# A nanobody against CutA, mutation by mutation

The surface this nanobody covers on CutA, a bacterial divalent-cation tolerance protein, spans helices, strands and loops, and mixes aromatic rings with acidic side chains.

Target: MLVVLCTCPPDQANRIAKVLVEQRVAACVNVTPSVQSIYRWQNELQKEEEALLLIKTSEAVWPALEKTLQQLHPYEVPEIIALPVARAATSYQRWVEENLCTD

Starting nanobody: QVKLEESGGGSVQTGGSLRLTCAASGRTDSIKGMGWFRQAPGKEREFVSGIYLKNGYTGYADSVKGRFTISRDNAKNTVDLQMNSLKPEDTAIYYCAATTRPKAGFSVSSIDYWGQGTQVTVSS

Predicted complex (target, then binder):
């Protein structure tokens, strides 16, 4: 099981989350509506408001998820980072797998 | 650099329509998103609508959703804002905006280039 972290413009978050679940490349997406992103651009520190998506998926579905997310995401260089889940409650892990596209 | 020129502003009655156009010139290959902000008297500049050049996705402020439509012409480097069902609260100076950042949305702080602004006035 994977948790995928993705940031995006706040006005795009619900659209992206909905499509990922509808296409069954994610079982669930949590939307954190406001995070502060701090980064360097042209040698200056920037502060931007973004939404953070917490996407639950599987190793098997990851290639389809990444492809779909790249197509949906408005940024040329989107933040998409997959983290392995060390442990999950058995009923939750089963529910996640049942809600993903296997084919 | 990038220069942005707006046109199409003016006065209209409630329920009317206007079409704003923004033409970009100069280093237009650096532009990653284009859109519109507005500033009413005594208020801060706020997002209205934007279009991301990577895949053409659009965003709208809630207050204009369903009434305004943003579109672009890649060949001419222009972005249009069709404003329908105008209300007095839409009265503002409208600014064309462009970002060159590969991972930023539309916020005042993420905008690298601004137009001079065009007045839109909606009367009762």
């Amino acid at each position: 099981m994977l948790v995928v972290l993705c940031t995006c413009p706040p006005d795009q978050a619900n659209r992206i989350a909905k499509v990922l679940v509808e296409q069954r490349v994610a079982a669930c997406v949590n939307v954190t509506p406001s995070v502060q992103s701090i980064y360097r651009w042209q040698n200056e520190l920037q502060k931007e408001e973004e939404a953070l998506l917490l996407i639950k998926t599987s190793e098997a579905v990851w290639p389809a998820l990444e492809k779909t997310l790249q197509q949906l995401h408005p940024y040329e260089v989107p933040e998409i980072i997959a983290l392995p889940v060390a442990r999950a409650a058995t009923s939750y892990q089963r529910w996640v797998e049942e809600n993903l596209c296997t084919d | 650099q990038v220069k942005l020129e707006e046109s199409g502003g003016g006065s209209v009655q409630t329920g009317g329509s206007l079409r704003l156009t923004c033409a970009a010139s100069g280093r237009t290959d650096s532009i990653k998103g284009m859109g519109w902000f507005r500033q009413a008297p005594g208020k801060e500049r706020e997002f209205v609508s934007g279009i991301y050049l990577k895949n053409g996705y659009t965003g709208y402020a809630d207050s204009v959703k369903g009434r305004f439509t943003i579109s672009r012409d890649n060949a001419k480097n222009t972005v249009d804002l069709q404003m329908n069902s105008l209300k007095p609260e839409d009265t503002a100076i409208y600014y064309c905006a462009a970002t060159t950042r590969p991972k930023a949305g539309f916020s005042v702080s993420s905008i690298d280039y601004w137009g001079q602004g065009t007045q839109v006035t909606v009367s009762s």

Numbering runs sequentially along each chain and follows no antibody scheme. Every structure and binding outcome here is predicted, not measured.

At the start, the binder's CDR2 lies against target Pro9, Gln12, Arg15 and the stretch from Gln70 to Tyr75. CDR3 reaches target Trp41, Glu48 and Tyr75, and CDR1 meets Glu76. Each round mutates the incumbent, the best design so far, and is compared with it.

## Round 1: S110Q

S110Q leaves predicted affinity about level. In CDR3, Ser110's backbone hydrogen bond to target Glu48 gives way to glutamine packing on the same residue. That bond seems dispensable, and the starting design remains the incumbent.

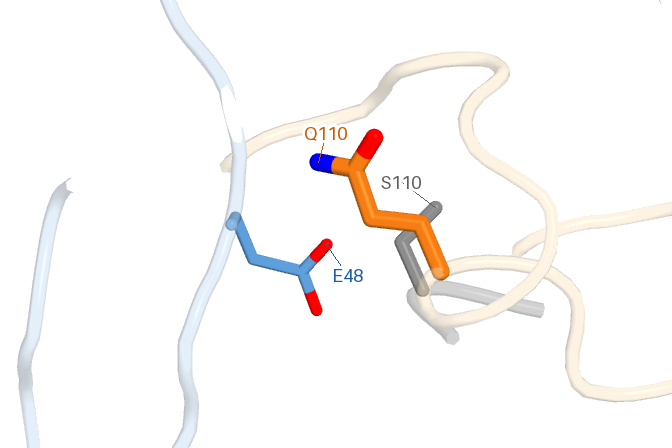
S110Q beside target Glu48, with the old side chain gray, the new one orange and the target's residues blue. Dashes in these pictures mark polar contacts in a single prediction; only those that persist from model to model count as bonds in the text.

## Round 2: Y52T + G59A + D112E

With Y52T + G59A + D112E, the design is less likely to bind, by the model, and is dropped. No reliable pose emerges. Binder Tyr52 packs on target Pro9, Gln12 and Pro74 in the incumbent, while Gly59 and Asp112 only graze the target, so the missing ring is the likeliest cause.

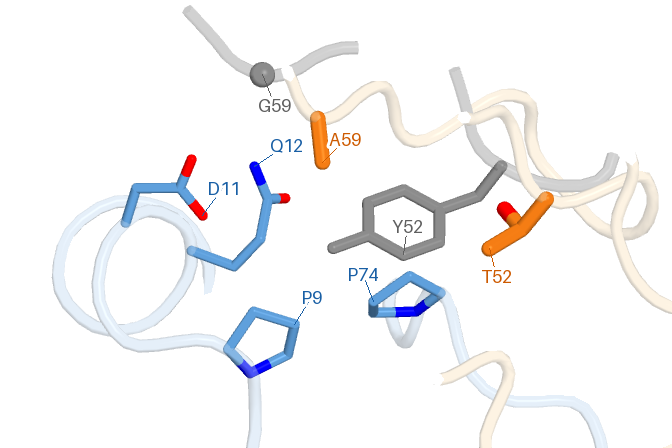
Y52T and G59A with target Pro9, Asp11, Gln12 and Pro74.

## Round 3: N55L + R101A

N55L + R101A is expected to be a weaker binder and is set aside, its placement uncertain. Leucine cannot reproduce Asn55's hydrogen bonds to the backbone of target Gln71 and His73. Alanine lacks the reach and charge with which Arg101 engages target Trp41, Gln46 and Glu48. Either loss could be responsible.

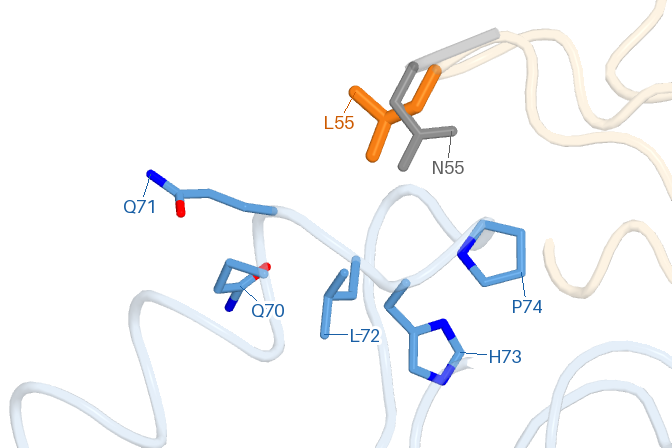
N55L near target Gln70 through Pro74.

## Round 4: Y52V + G105H

Y52V + G105H scores far below the incumbent in the model and yields no dependable pose. Valine probably cannot span target Pro9 and Pro74 as tyrosine does, though histidine may also crowd the spot where binder Gly105 brushes Pro9 and Tyr75. Neither is kept.

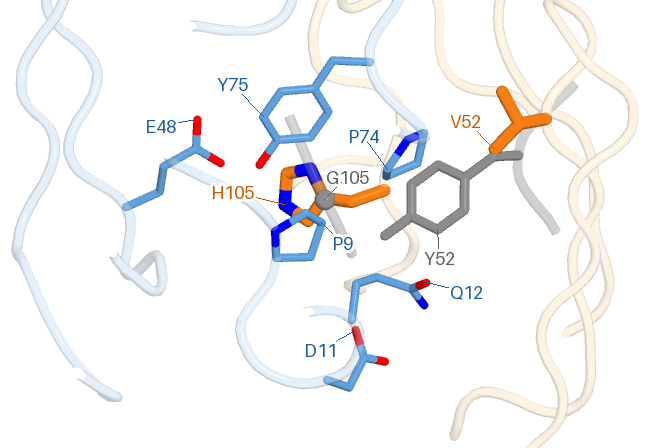
Y52V and G105H among target Pro9, Asp11, Gln12, Glu48, Pro74 and Tyr75.

## Round 5: P102K

P102K makes little difference to predicted affinity and is not adopted. The CDR3 lysine packs on target Glu76 and Val77 instead of Trp41, and the backbone hydrogen bonds to both persist. Those bonds need no particular side chain, which may explain the tolerance.

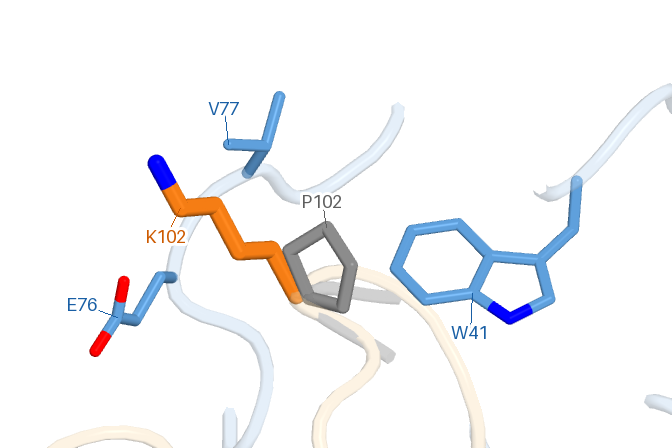
P102K with target Trp41, Glu76 and Val77.

## Round 6: S109G + S110M

S109G + S110M scores about level in the model, so the incumbent stands. Both CDR3 serines give up hydrogen bonds to target Glu48, on which methionine now packs. Binder Lys103 gains a salt bridge to target Glu50, possibly compensating.

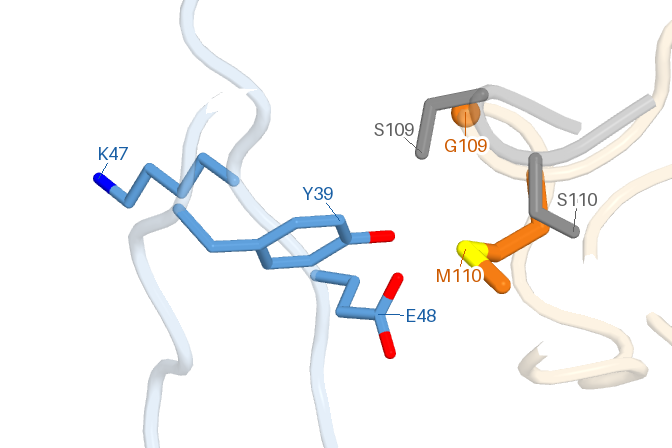
S109G and S110M near target Tyr39, Lys47 and Glu48.

## Round 7: A104P

With A104P, predicted affinity rises, giving a new incumbent. Alanine only skims target Tyr39 and Tyr75, whereas proline packs on Tyr75. Proline sits well against aromatic rings and may also stiffen CDR3. Binder Tyr52 adds a hydrogen bond to target Asp11, while Lys32 loses its salt bridge to target Glu76.

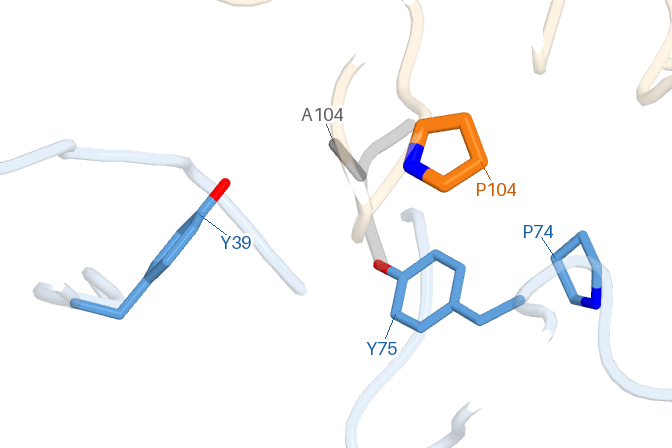
A104P beside target Tyr39, Pro74 and Tyr75.

## Round 8: G33A + Y57V

G33A + Y57V is expected to be a stronger binder and is carried forward. CDR1 position 33 makes no lasting target contact either way. In CDR2, valine keeps Tyr57's packing on target Arg15 but not Leu72, whose backbone now hydrogen-bonds with binder Asn55. These contacts do not clearly explain the gain.

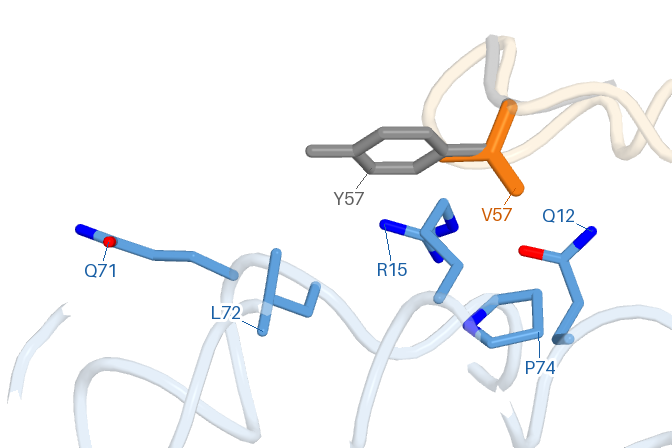
Y57V with target Gln12, Arg15, Gln71, Leu72 and Pro74.

## Round 9: K32T + K103F + S110E

Under K32T + K103F + S110E, the modelled interface deteriorates sharply, and all are discarded. Lys32's salt bridge to target Glu76, present again in this incumbent, disappears. Phe103 still packs on target Tyr39 and Tyr75 but forfeits the bridges to Glu50 and Glu79, and Glu110 puts negative charge beside target Glu48. Each change plausibly suits this acidic surface less well.

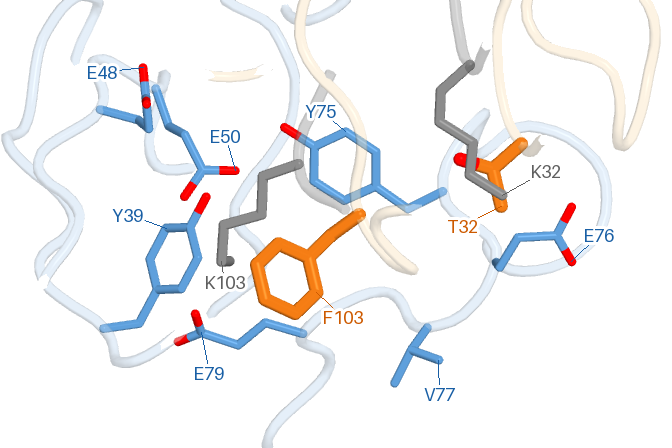
K103F and K32T with target Tyr39, Glu48, Glu50, Tyr75, Glu76 and Glu79.

## Round 10: R101S + S107D

R101S + S107D is far less likely to bind, by the model, and is rejected. Ser101 loses the salt bridge to target Glu48 and merely grazes Tyr39. Asp107 brings a like charge near target Glu49, which serine scarcely touched. Lost attraction and added repulsion may both contribute.

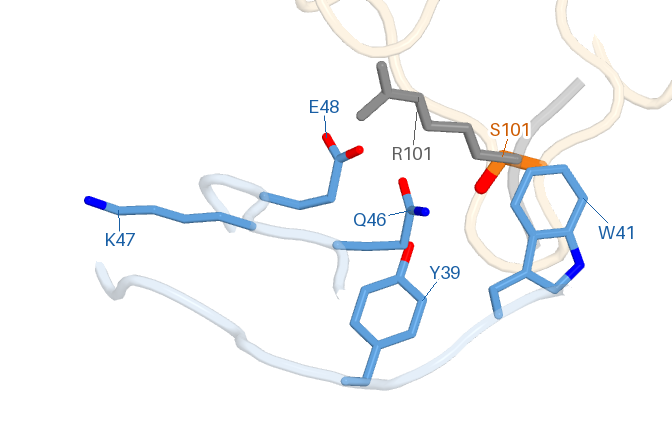
R101S near target Tyr39, Trp41, Gln46 and Glu48.

## Round 11: K54F + N55Q

K54F + N55Q holds predicted affinity roughly steady and is not retained. Phenylalanine gives up Lys54's hydrogen bonds to the backbone of target Gln70, His73 and Tyr75, packing on Tyr75 and Glu76. Gln55 bonds to the backbone of Gln70 and His73, perhaps covering for the lysine.

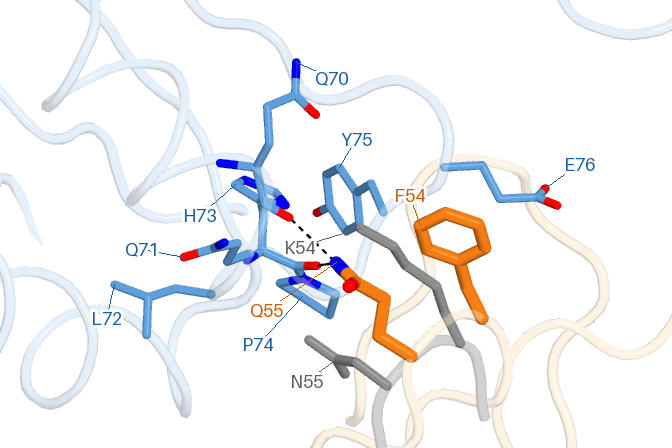
K54F and N55Q along target Gln70 through Glu76.

## Round 12: R101K

R101K scores alongside the incumbent in the model without replacing it. Lysine preserves the salt bridge to target Glu48, packs on Trp41 and hydrogen-bonds to Gln46. Either long, positive side chain appears to serve here.

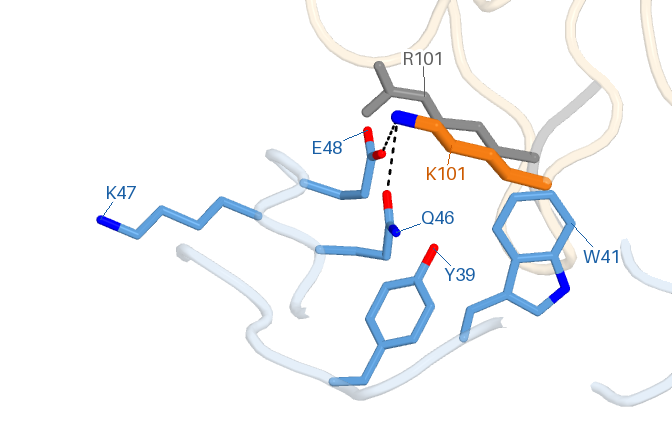
R101K with target Tyr39, Trp41, Gln46 and Glu48.

## Round 13: T58G + K103R + S110Y

With T58G + K103R + S110Y, predicted affinity falls, and the incumbent stays. Gly58 loses threonine's backbone hydrogen bond to target Gln12. Arg103 keeps the salt bridges to target Glu50 and Glu79 but no longer packs on Glu50. Tyr110 swaps a hydrogen bond to target Glu48 for packing there and a bond to Glu49's backbone. No single culprit stands out.

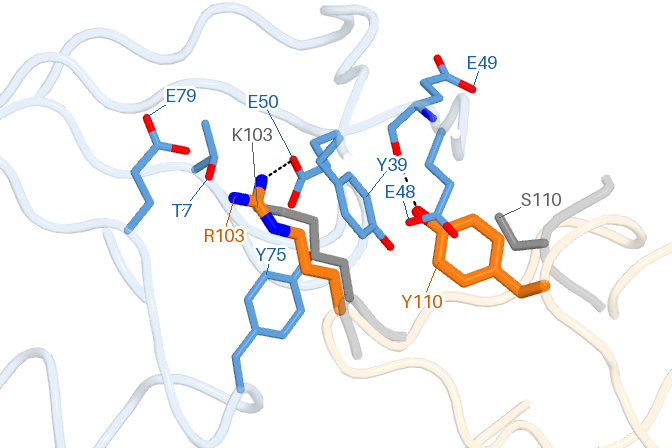
K103R and S110Y near target Tyr39, Glu48, Glu49, Glu50, Tyr75 and Glu79.

## Round 14: Y52K

Y52K is expected to be a much weaker binder, cannot be placed reliably, and is dropped. This mutation isolates Tyr52, which packs on target Pro9, Asp11, Gln12 and Pro74 and hydrogen-bonds to Asp11. Lysine could in principle pair with Asp11, but apparently cannot replace a broad ring against the prolines.

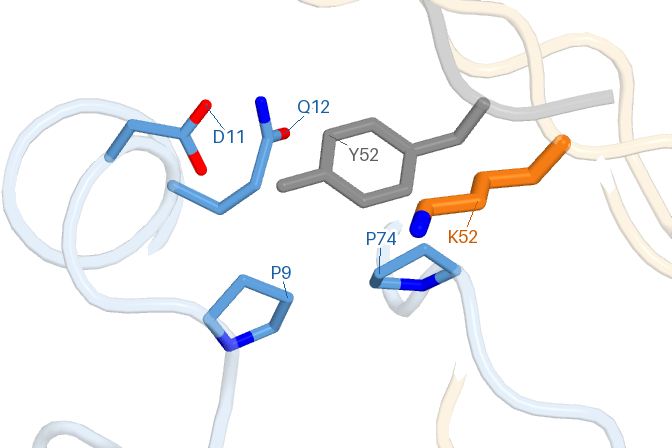
Y52K facing target Pro9, Asp11, Gln12 and Pro74.

## Round 15: N55I + V57Y + G105S

With N55I + V57Y + G105S, the modelled interface improves, and this becomes the incumbent. Ile55 trades hydrogen bonds to the target backbone for packing on Leu72, His73 and Pro74, a plausible home for a nonpolar side chain. The restored Tyr57 packs on target Gln12 as well as Arg15, and Ser105 just brushes Pro9. Credit cannot be divided, but Asn55's bonds evidently are not essential.

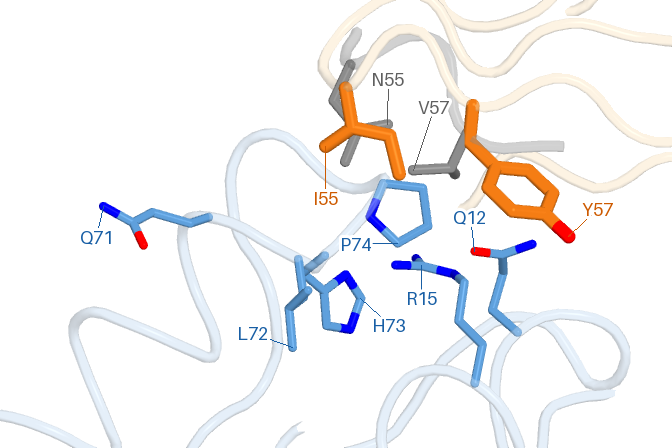
N55I and V57Y with target Gln12, Arg15 and Gln71 through Pro74.

## Round 16: K54F + P102R

K54F + P102R sends predicted affinity steeply down and is rejected. Phe54 again loses the hydrogen bonds to the target backbone, and this time the neighboring Ile55 cannot supply any, which may explain the contrast with round 11. Arg102 may share the blame: it keeps target Trp41 and bonds to Val77's backbone, but loses proline's packing on Tyr39.

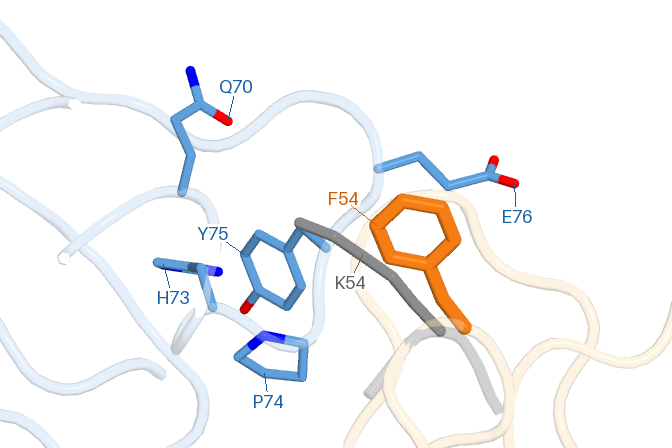
K54F beside target Gln70, His73, Pro74, Tyr75 and Glu76.

## Round 17: P102V + K103H

P102V + K103H scores far below the incumbent in the model and goes no further. Valine keeps proline's packing on target Tyr39 and Trp41. Histidine, shorter than lysine and mostly neutral, reduces the salt bridge with target Glu50 to a hydrogen bond. Lost charge is the likelier cause, though a looser CDR3 could contribute.

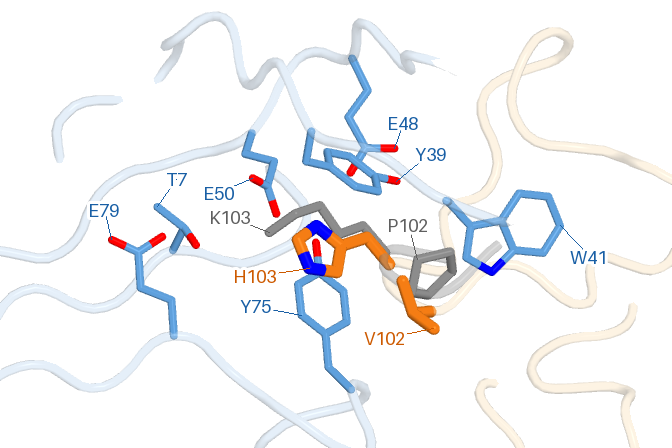
P102V and K103H with target Tyr39, Trp41, Glu50 and Tyr75.

## Round 18: R101K + S107L

R101K + S107L is more likely to bind, by the model, and takes over as incumbent. Lys101 holds target Trp41 and Glu48 but drops the hydrogen bond to Gln46. Leu107 packs on target Glu49, where serine had no steady contact. R101K alone was neutral on an earlier incumbent, which suggests that leucine supplies the gain.

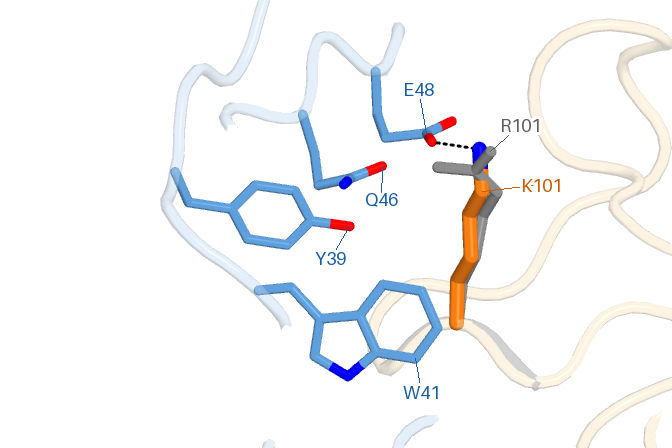
R101K near target Tyr39, Trp41, Gln46 and Glu48.

## Round 19: V108I + D112N

V108I + D112N leaves the modelled interface essentially unchanged and is not kept. Both sit at the margin of CDR3's footprint: position 108 makes no persistent contact, and position 112 only grazes target Trp41 before and after.

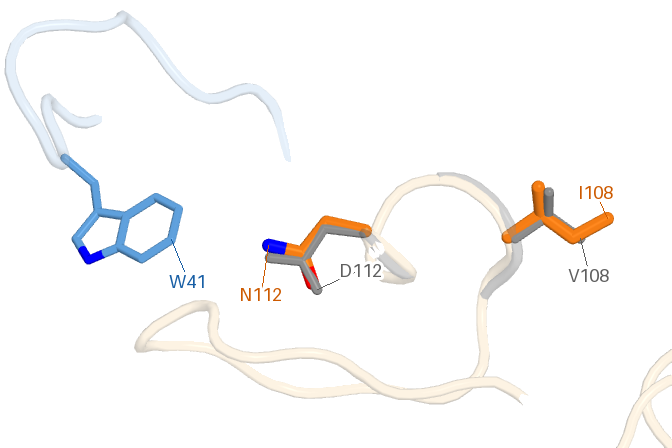
V108I and D112N with target Trp41.

## The final design

The best design overall comes from round 18 and carries G33A + N55I + R101K + A104P + G105S + S107L, with Tyr57 restored. Its interface is confidently modelled, and it is expected to be a far stronger binder than the start.

Final nanobody: QVKLEESGGGSVQTGGSLRLTCAASGRTDSIKAMGWFRQAPGKEREFVSGIYLKIGYTGYADSVKGRFTISRDNAKNTVDLQMNSLKPEDTAIYYCAATTKPKPSFLVSSIDYWGQGTQVTVSS

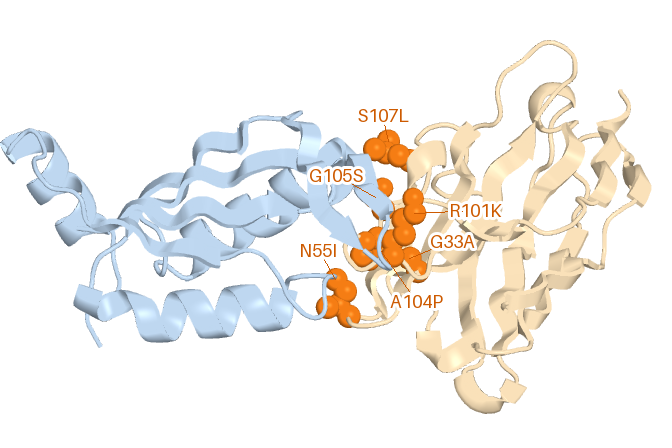
The final complex, with the target pale blue, the binder pale orange and side chains that differ from the start as orange spheres.

## What CutA wants from a binder

In CDR2, the predictions favor tyrosine at 52, lying across target Pro9 and Pro74 and bonding to Asp11. They also favor a hydrogen-bond donor at 54 or 55 for the target backbone around Gln70 and His73. With Lys54 in that role, Ile55 can pack on Leu72 through Pro74, while position 57 covers Arg15 with tyrosine or valine.

In CDR3, they favor lysine or arginine at 101 for target Glu48 and Trp41, and lysine at 103 for Glu50, Tyr39 and Tyr75, although 103 is never varied alone. Pro102 packs on target Tyr39 and Trp41, Pro104 on Tyr75, and Leu107 on Glu49. Positions 108 and 109 appear tolerant.

The predictions argue against replacing Tyr52, removing the positive charge at 101 or 103, or leaving both 54 and 55 nonpolar. Acidic side chains beside target Glu48 and Glu49 also look unfavorable, though that evidence comes only from combined mutations.